Biochemist: The target is Regulator of ribonuclease activity B from Pseudomonas: MAILEDLMNQVPTDIDVLISLDAQGDNFNTQRDVDFVFYAKALHQGEAAVGFINDFRFGTAKLETVSEEQHRILVTIHSQITQEVILCLSGYMACLARLFDLDYDGWGCIAQRPT

The starting nanobody, numbered sequentially along its chain, is: QVQLVESGGGLVQPGGSLRLSCVASGFPSSRFRYFTFGWFRQAPGKEREGLSRIYRGRRSTTSYSDSVKGRFTISRDNAKNTVYLQMNSLKPEDTAVYYCARIVKAGPGVNQFYYWGQGTQVTVSS

This is the structural model for those sequences.
């Protein structure tokens, strides 16, 4: 129930980001670095998530301590951003956040314009 | 379109307290808890400074800048689509226009977009 609601509510947010990139002239089929952001309250939760992602090569995960009670995880995947790809990746990230007890903060990238 | 309206600003003596409110609208109410919000301030002649954030998700994790940590508390009421900033032990250097923002991850790395409110003036003076 709760994870289904999270997934359903993530879709409009992902589409809003795609609409913003489209307004900038982005070619969604172009490969680029896509950055996904999580926050962990405890260091060990962040370390566990980074270890999992890097061991299974879902992307490249990095951990940065922002404060004693907040640790940022940046996951970079080199990918296109067509709607189907992004909804799958962002949905997976929402699931990882549930599994590792993280807060998923969404994704972004540099707009990729022709020429 | 997200709209943010701040209230609760005003004139207060040093050492006093104020509670700011930020009411969000322009979206289905069920989406509010999936938004990240922050409080910011801007004093005359200075850059806008981030003060506190309350992150989306069921834990509602919070963060604070060193300048306000221990004195300011961010909170949210998802039933009222409202974000609060409780400001205690106010000092003259806290005088600024205070802005609520919805923070959206959309740029490279940790870069973000902001949907800003209009601001509310807080003046701390004897």
């Amino acid at each position: 129930m709760a994870i289904l609601e999270d997934l359903m509510n993530q879709v409009p947010t992902d589409i809003d980001v795609l609409i913003s990139l489209d307004a900038q002239g982005d070619n969604f089929n172009t490969q680029r670095d896509v950055d996904f952001v999580f926050y962990a309250k405890a260091l060990h939760q962040g370390e566990a998530a980074v270890g999992f992602i890097n061991d299974f090569r879902f992307g490249t995960a990095k951990l940065e301590t922002v404060s004693e009670e907040q640790h940022r995880i940046l996951v970079t995947i080199h990918s296109q951003i067509t709607q189907e790809v992004i909804l799958c990746l962002s949905g997976y990230m929402a699931c990882l956040a549930r599994l590792f007890d993280l807060d998923y903060d969404g994704w972004g990238c540099i707009a990729q314009r022709p020429t | 379109q997200v709209q943010l309206v701040e209230s609760g600003g005003g004139l207060v003596q040093p050492g006093g307290s104020l509670r700011l409110s930020c009411v969000a609208s322009g979206f289905p109410s069920s989406r509010f808890r999936y938004f990240t919000f922050g409080w910011f301030r801007q004093a005359p002649g200075k850059e806008r400074e981030g003060l506190s954030r309350i992150y989306r998700g069921r834990r509602s994790t919070t963060s604070y800048s060193d300048s306000v940590k221990g004195r300011f508390t961010i909170s949210r009421d998802n039933a009222k689509n409202t974000v609060y900033l409780q400001m205690n032990s106010l000092k003259p250097e806290d005088t600024a226009v205070y802005y609520c923002a919805r923070i959206v991850k959309a740029g490279p790395g940790v870069n973000q977009f902001y949907y800003w409110g209009q601001g509310t003036q807080v003046t701390v003076s004897s």

Structural biologist: All structures and binding outcomes here are computed predictions, not measurements.

Biochemist: What does R56Y+K105F do to the nanobody?

Structural biologist: It ranks lower, so the starting design remains our reference. Originally, binder Arg56 hydrogen-bonds to target Gln10 and the Tyr104 backbone, while binder Lys105 rests against target Val37, Gly106 and Trp107. The candidate cannot be placed reliably, so neither substitution can be singled out.

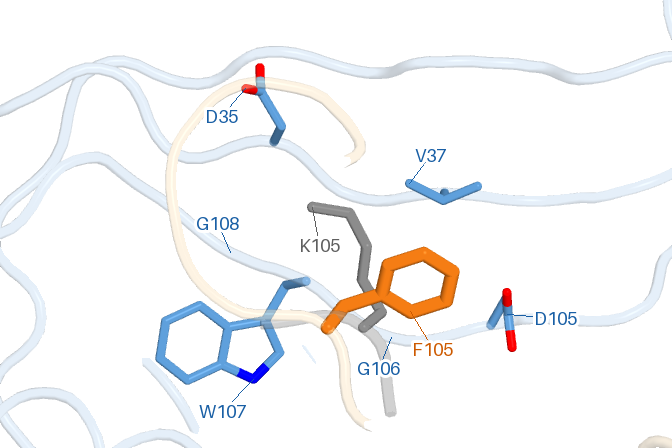
K105F near target Val37, Gly106 and Trp107, with the old side chain gray, the new one orange and target residues blue. Here and below, any dashes link polar atoms that lie close in one sampled model; some don't hold up in repeat predictions, and the text doesn't count them.

Biochemist: And Y34L+Y55G?

Structural biologist: The pair is predicted to be neutral and is not kept. Binder Leu34 retains target Asn9 but loses Glu5 and Asp6. Removing the ring at binder position 55 gives up packing against target Tyr39 and Asp105, but the pose shifts and binder Arg53 engages both, perhaps compensating.

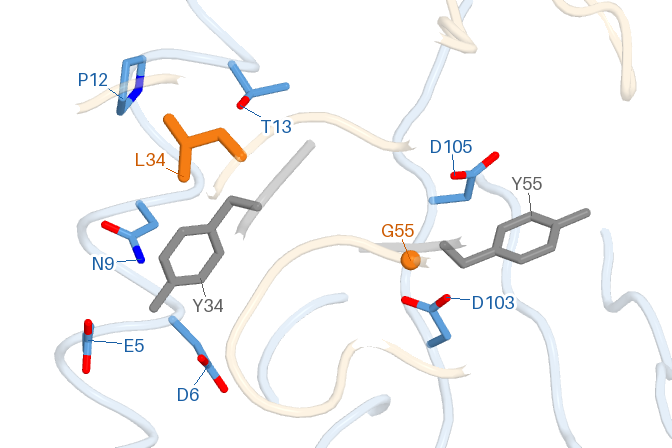
Y34L+Y55G with target Asp6, Asn9, Asp103 and Asp105.

Biochemist: How does R31Y+V110T fare?

Structural biologist: It is predicted to boost binding and becomes the reference. In CDR1, binder Tyr31 lies against target Asn9 as well as Pro12, while in CDR3, Thr110 loses the valine's contact with target Arg72. A flat ring may suit that helix surface, though the two substitutions are not separated.

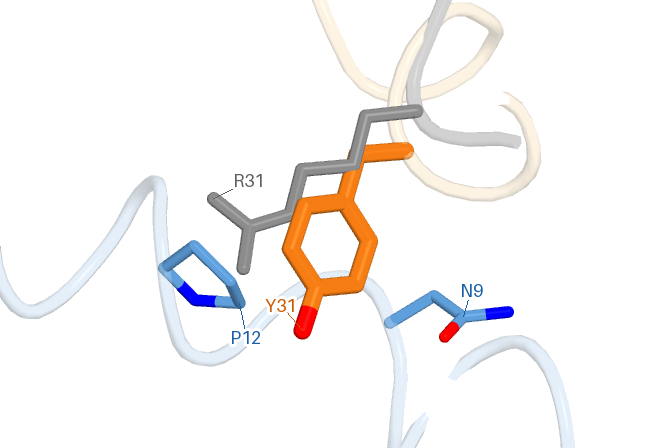
R31Y beside target Asn9 and Pro12.

Biochemist: What about G109R+N111D?

Structural biologist: This candidate ranks lower. Neither new CDR3 residue finds a steady partner. The binder also loses Lys105's salt bridge to target Asp105 and Tyr34's backbone hydrogen bond to target Thr13, which may explain the drop.

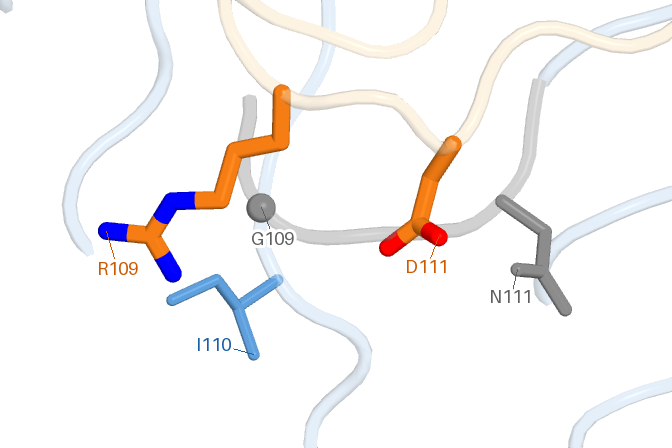
G109R+N111D with target Ile110.

Biochemist: And R58W+R59Q+R102K?

Structural biologist: That is predicted to diminish binding sharply. In the reference, binder Arg58 and Arg59 form salt bridges with target Asp101, and binder Arg102 with target Asp16. Removing positive charge opposite an acidic loop is plausibly costly, but there is no trustworthy pose to confirm it.

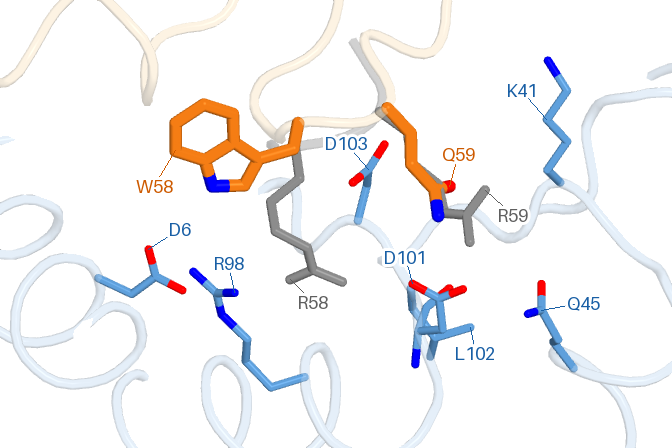
R58W+R59Q laid onto the reference pose, near target Arg98, Asp101 and Asp103.

Biochemist: What happens with F35Y+G109R+N111D?

Structural biologist: It ranks far higher and is the new reference. Binder Tyr35 settles against target Thr13, which the phenylalanine only grazes. Binder Arg109 now forms salt bridges with target Asp33 and Asp35, and backbone hydrogen bonds with target Cys109 and Ile110. Binder Asp111 makes little contact. Since G109R+N111D alone ranks lower, F35Y makes the difference in this combination, perhaps by seating the binder so that CDR3 reaches the acidic strand.

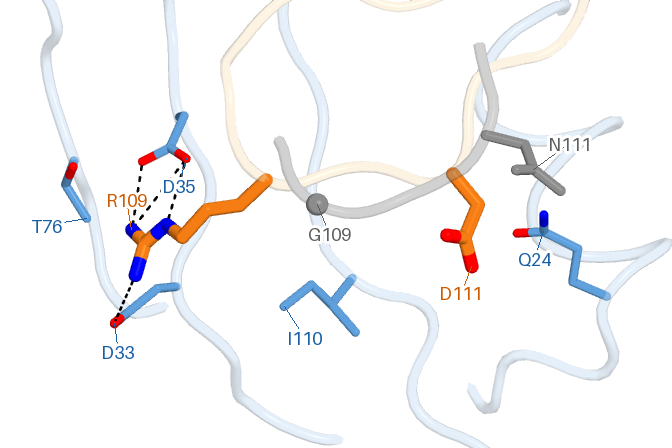
G109R+N111D with target Gln24, Asp33, Asp35 and Ile110.

Biochemist: What does V104N do?

Structural biologist: It is predicted to be strongly deleterious. Binder Val104 sits against Asp16 and Val17 on a target helix. Asparagine adds a hydrogen bond to that aspartate's backbone but loses target Val17, suggesting that nonpolar packing matters more here.

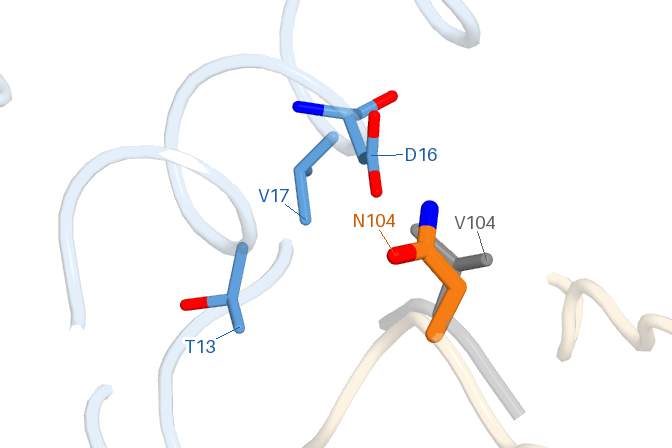
V104N beside target Asp16 and Val17.

Biochemist: And G107I?

Structural biologist: It ranks far lower. Binder Gly107 only brushes target Val37, whereas isoleucine presses against target Asp35, Val37, Trp107 and Gly108. However, binder Tyr35 and Arg56 both lose target Thr13. The added bulk seems to buy local contact at the expense of the wider fit.

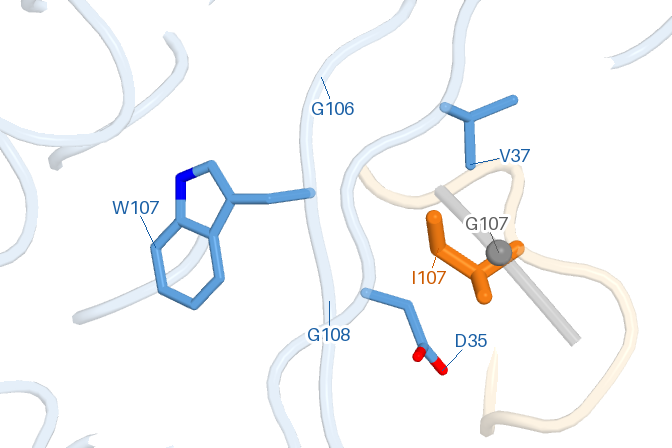
G107I among target Asp35, Val37, Trp107 and Gly108.

Biochemist: How about Y31F+R56P?

Structural biologist: The pair is predicted to diminish binding greatly, and no dependable pose emerges. Phenylalanine keeps the ring that meets target Asn9 and Pro12 in the reference. Proline cannot reproduce binder Arg56's hydrogen bonds to target Gln10, Thr13 and Tyr104, making it the likelier cause, though that is unproven.

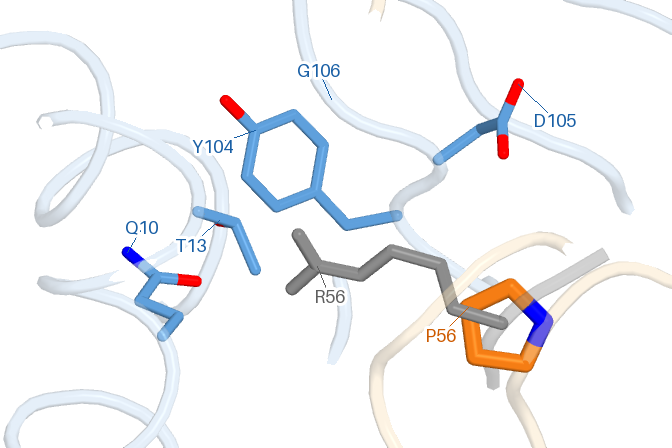
R56P laid onto the reference pose, near target Gln10, Thr13 and Tyr104.

Biochemist: What comes of S30G+R33G+Y55F?

Structural biologist: This candidate ranks much lower. Binder Ser30 and Arg33 have only glancing contacts to lose, and Phe55 preserves the packing against target Tyr39 and Asp105. Those local contacts explain little, although other CDR2 contacts disappear. The glycines might make CDR1 too flexible.

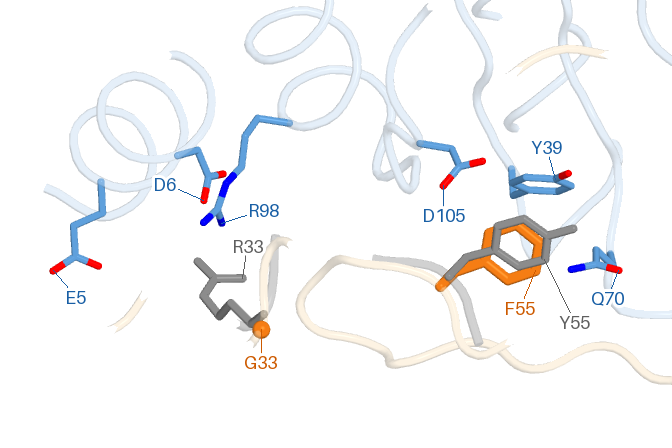
R33G+Y55F with target Glu5, Tyr39 and Asp105.

Biochemist: And Y35H?

Structural biologist: Histidine is predicted to be highly deleterious. It scarcely reaches target Thr13, the pose moves, and binder Thr36 and Arg56 lose hydrogen bonds to target Asp105 and Thr13, respectively. That fits the idea that the larger tyrosine helps seat the binder.

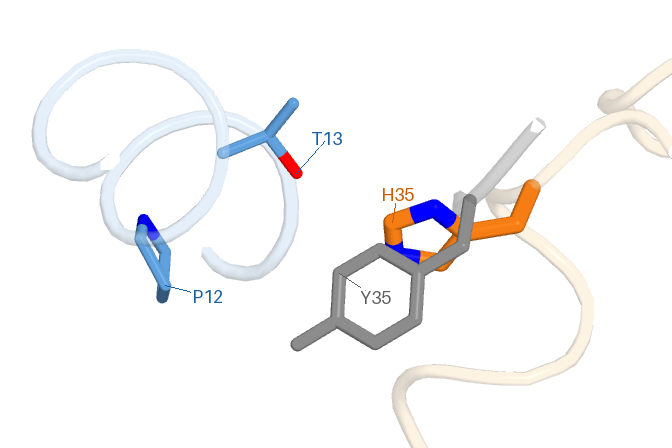
Y35H beside target Pro12 and Thr13.

Biochemist: What about V104Y+T110H?

Structural biologist: It ranks far below the reference, where binder Val104 meets target Asp16 and Val17, and binder Thr110 hydrogen-bonds to the backbone of target Cys109. Rings may be too bulky at one or both sites, but the candidate's placement is too uncertain to tell.

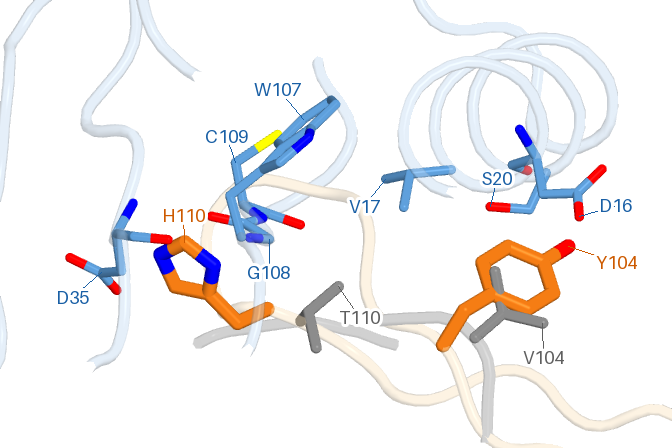
V104Y+T110H laid onto the reference pose, near target Asp16, Val17, Gly108 and Cys109.

Biochemist: How does R109Y compare?

Structural biologist: It is predicted to diminish binding substantially. Tyrosine finds hydrogen bonds to target Glu64 and Arg72 but gives up the salt bridges to target Asp33 and Asp35. A neutral ring appears to be a poor replacement for positive charge beside these carboxylates.

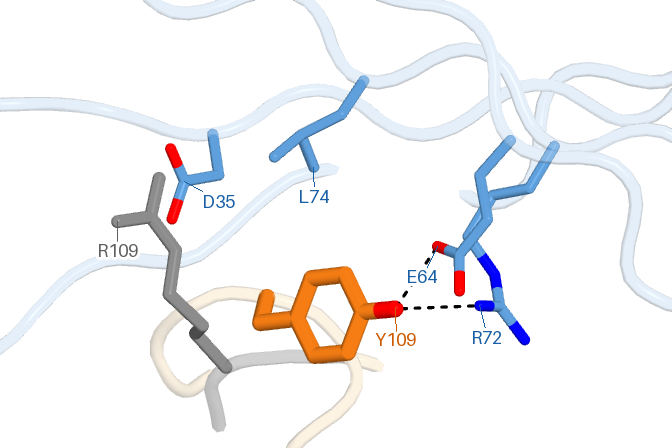
R109Y with target Asp35, Glu64, Arg72 and Leu74, the old binder laid onto the new pose.

Biochemist: And Y55G by itself?

Structural biologist: It is predicted to be beneficial and is carried forward as the reference. The ring's packing against target Tyr39 and Asp105 goes, and binder Arg53 gains a salt bridge to that aspartate, as it does with Y34L+Y55G. Removing the ring probably makes room for the charge pair. The earlier neutral result could reflect a cost of Y34L or the different background.

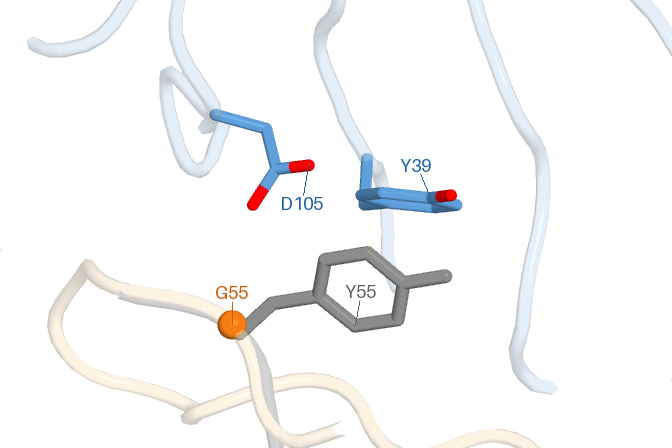
Y55G beside target Tyr39 and Asp105.

Biochemist: What does Y35L+R59S do?

Structural biologist: It ranks lower. Binder Leu35 hardly meets target Thr13. Binder Ser59 still hydrogen-bonds to target Asp103, but the arginine's salt bridges to target Asp101 and Asp103 are gone. Either loss could account for the result.

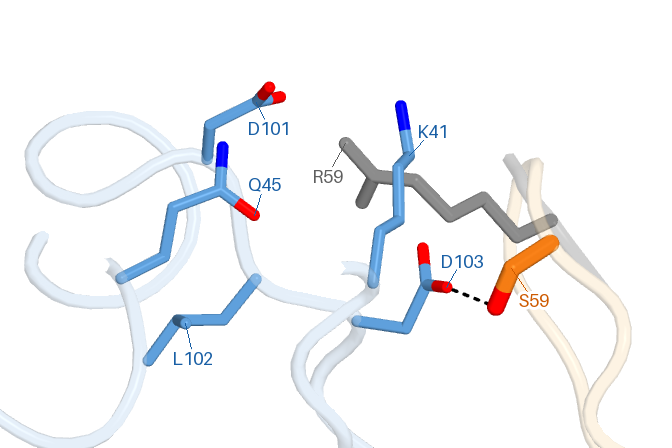
R59S near target Lys41, Asp101 and Asp103.

Biochemist: And R33K+Y34A+T110V?

Structural biologist: Together they are predicted to be deleterious. Binder Lys33 keeps the salt bridge to target Glu5 but not Asp6. Binder Ala34 retains target Asn9 while losing Asp6 and Gln10, and binder Val110 lacks the hydrogen bond to target Cys109. Each removes a polar interaction, so the cost may be shared.

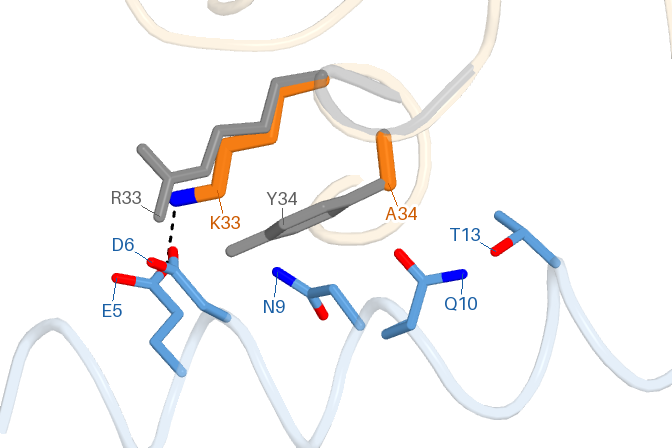
R33K+Y34A with target Glu5, Asp6, Asn9 and Gln10.

Biochemist: What about R33H+Y34F+R56K?

Structural biologist: That candidate ranks far lower, with no reliable pose. In the reference, binder Arg33 pairs with target Glu5 and Asp6, binder Tyr34 hydrogen-bonds to target Asp6, and binder Arg56 links target Gln10, Thr13 and Tyr104. Histidine is mostly uncharged, phenylalanine lacks the hydroxyl and lysine lacks arginine's branched hydrogen-bonding group, so any could contribute.

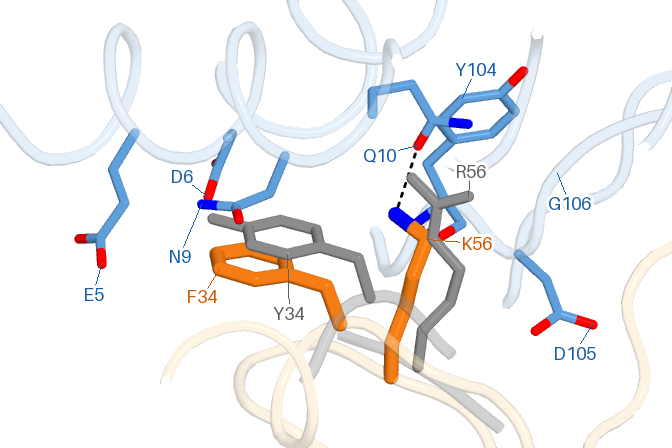
Y34F+R56K with target Asp6, Asn9, Gln10 and Tyr104.

Biochemist: How does R102Y fare?

Structural biologist: It is predicted to diminish binding. Binder Arg102's salt bridge to target Asp16 becomes a hydrogen bond, and binder Lys105 loses its bonds to target Ser20 and Gln24. The aspartate seems to prefer a charged partner.

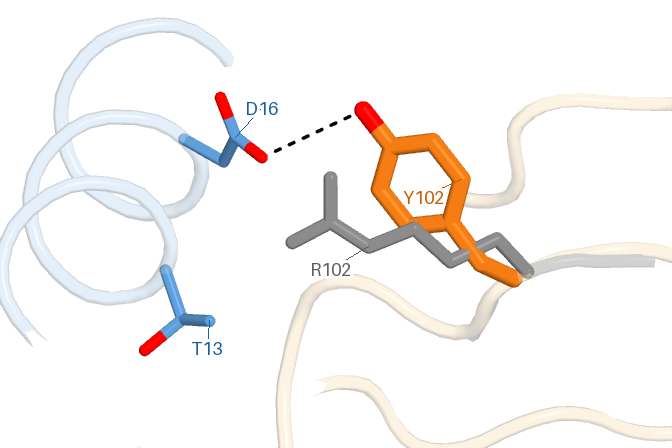
R102Y beside target Thr13 and Asp16.

Biochemist: Which design ranks highest overall?

Structural biologist: The one carrying R31Y+F35Y+Y55G+G109R+V110T+N111D, which ranks far above the start and has a confidently predicted interface: QVQLVESGGGLVQPGGSLRLSCVASGFPSSYFRYYTFGWFRQAPGKEREGLSRIGRGRRSTTSYSDSVKGRFTISRDNAKNTVYLQMNSLKPEDTAVYYCARIVKAGPRTDQFYYWGQGTQVTVSS

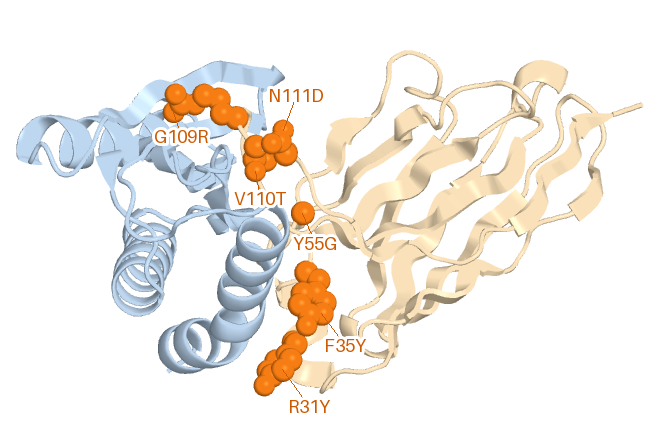
The whole final complex, with the target pale blue, the binder pale orange and side chains that differ from the start as orange spheres.

Biochemist: So what does this target want from a binder?

Structural biologist: The predictions favor arginines facing its acidic patches. Single substitutions support binder Arg109 opposite target Asp33 and Asp35, and binder Arg102 opposite target Asp16. Less direct evidence supports binder Arg33 near target Glu5 and Asp6, and binder Arg58 and Arg59 near target Asp101. Binder Arg56 also looks worth keeping: it ties a target helix to a strand, and every candidate replacing it ranks lower, though always with other substitutions present.

Along the target's helical surface, the predictions favor tyrosines at binder positions 31, 34 and especially 35, and a compact, nonpolar valine at 104. Glycine suits binder position 55, apparently letting Arg53 reach target Asp105, and threonine at 110 offers a hydrogen bond to the target backbone. They disfavor neutralizing the salt-bridging arginines, shrinking Tyr35, making position 104 polar or adding bulk at 107, even when the new side chain gains contacts of its own.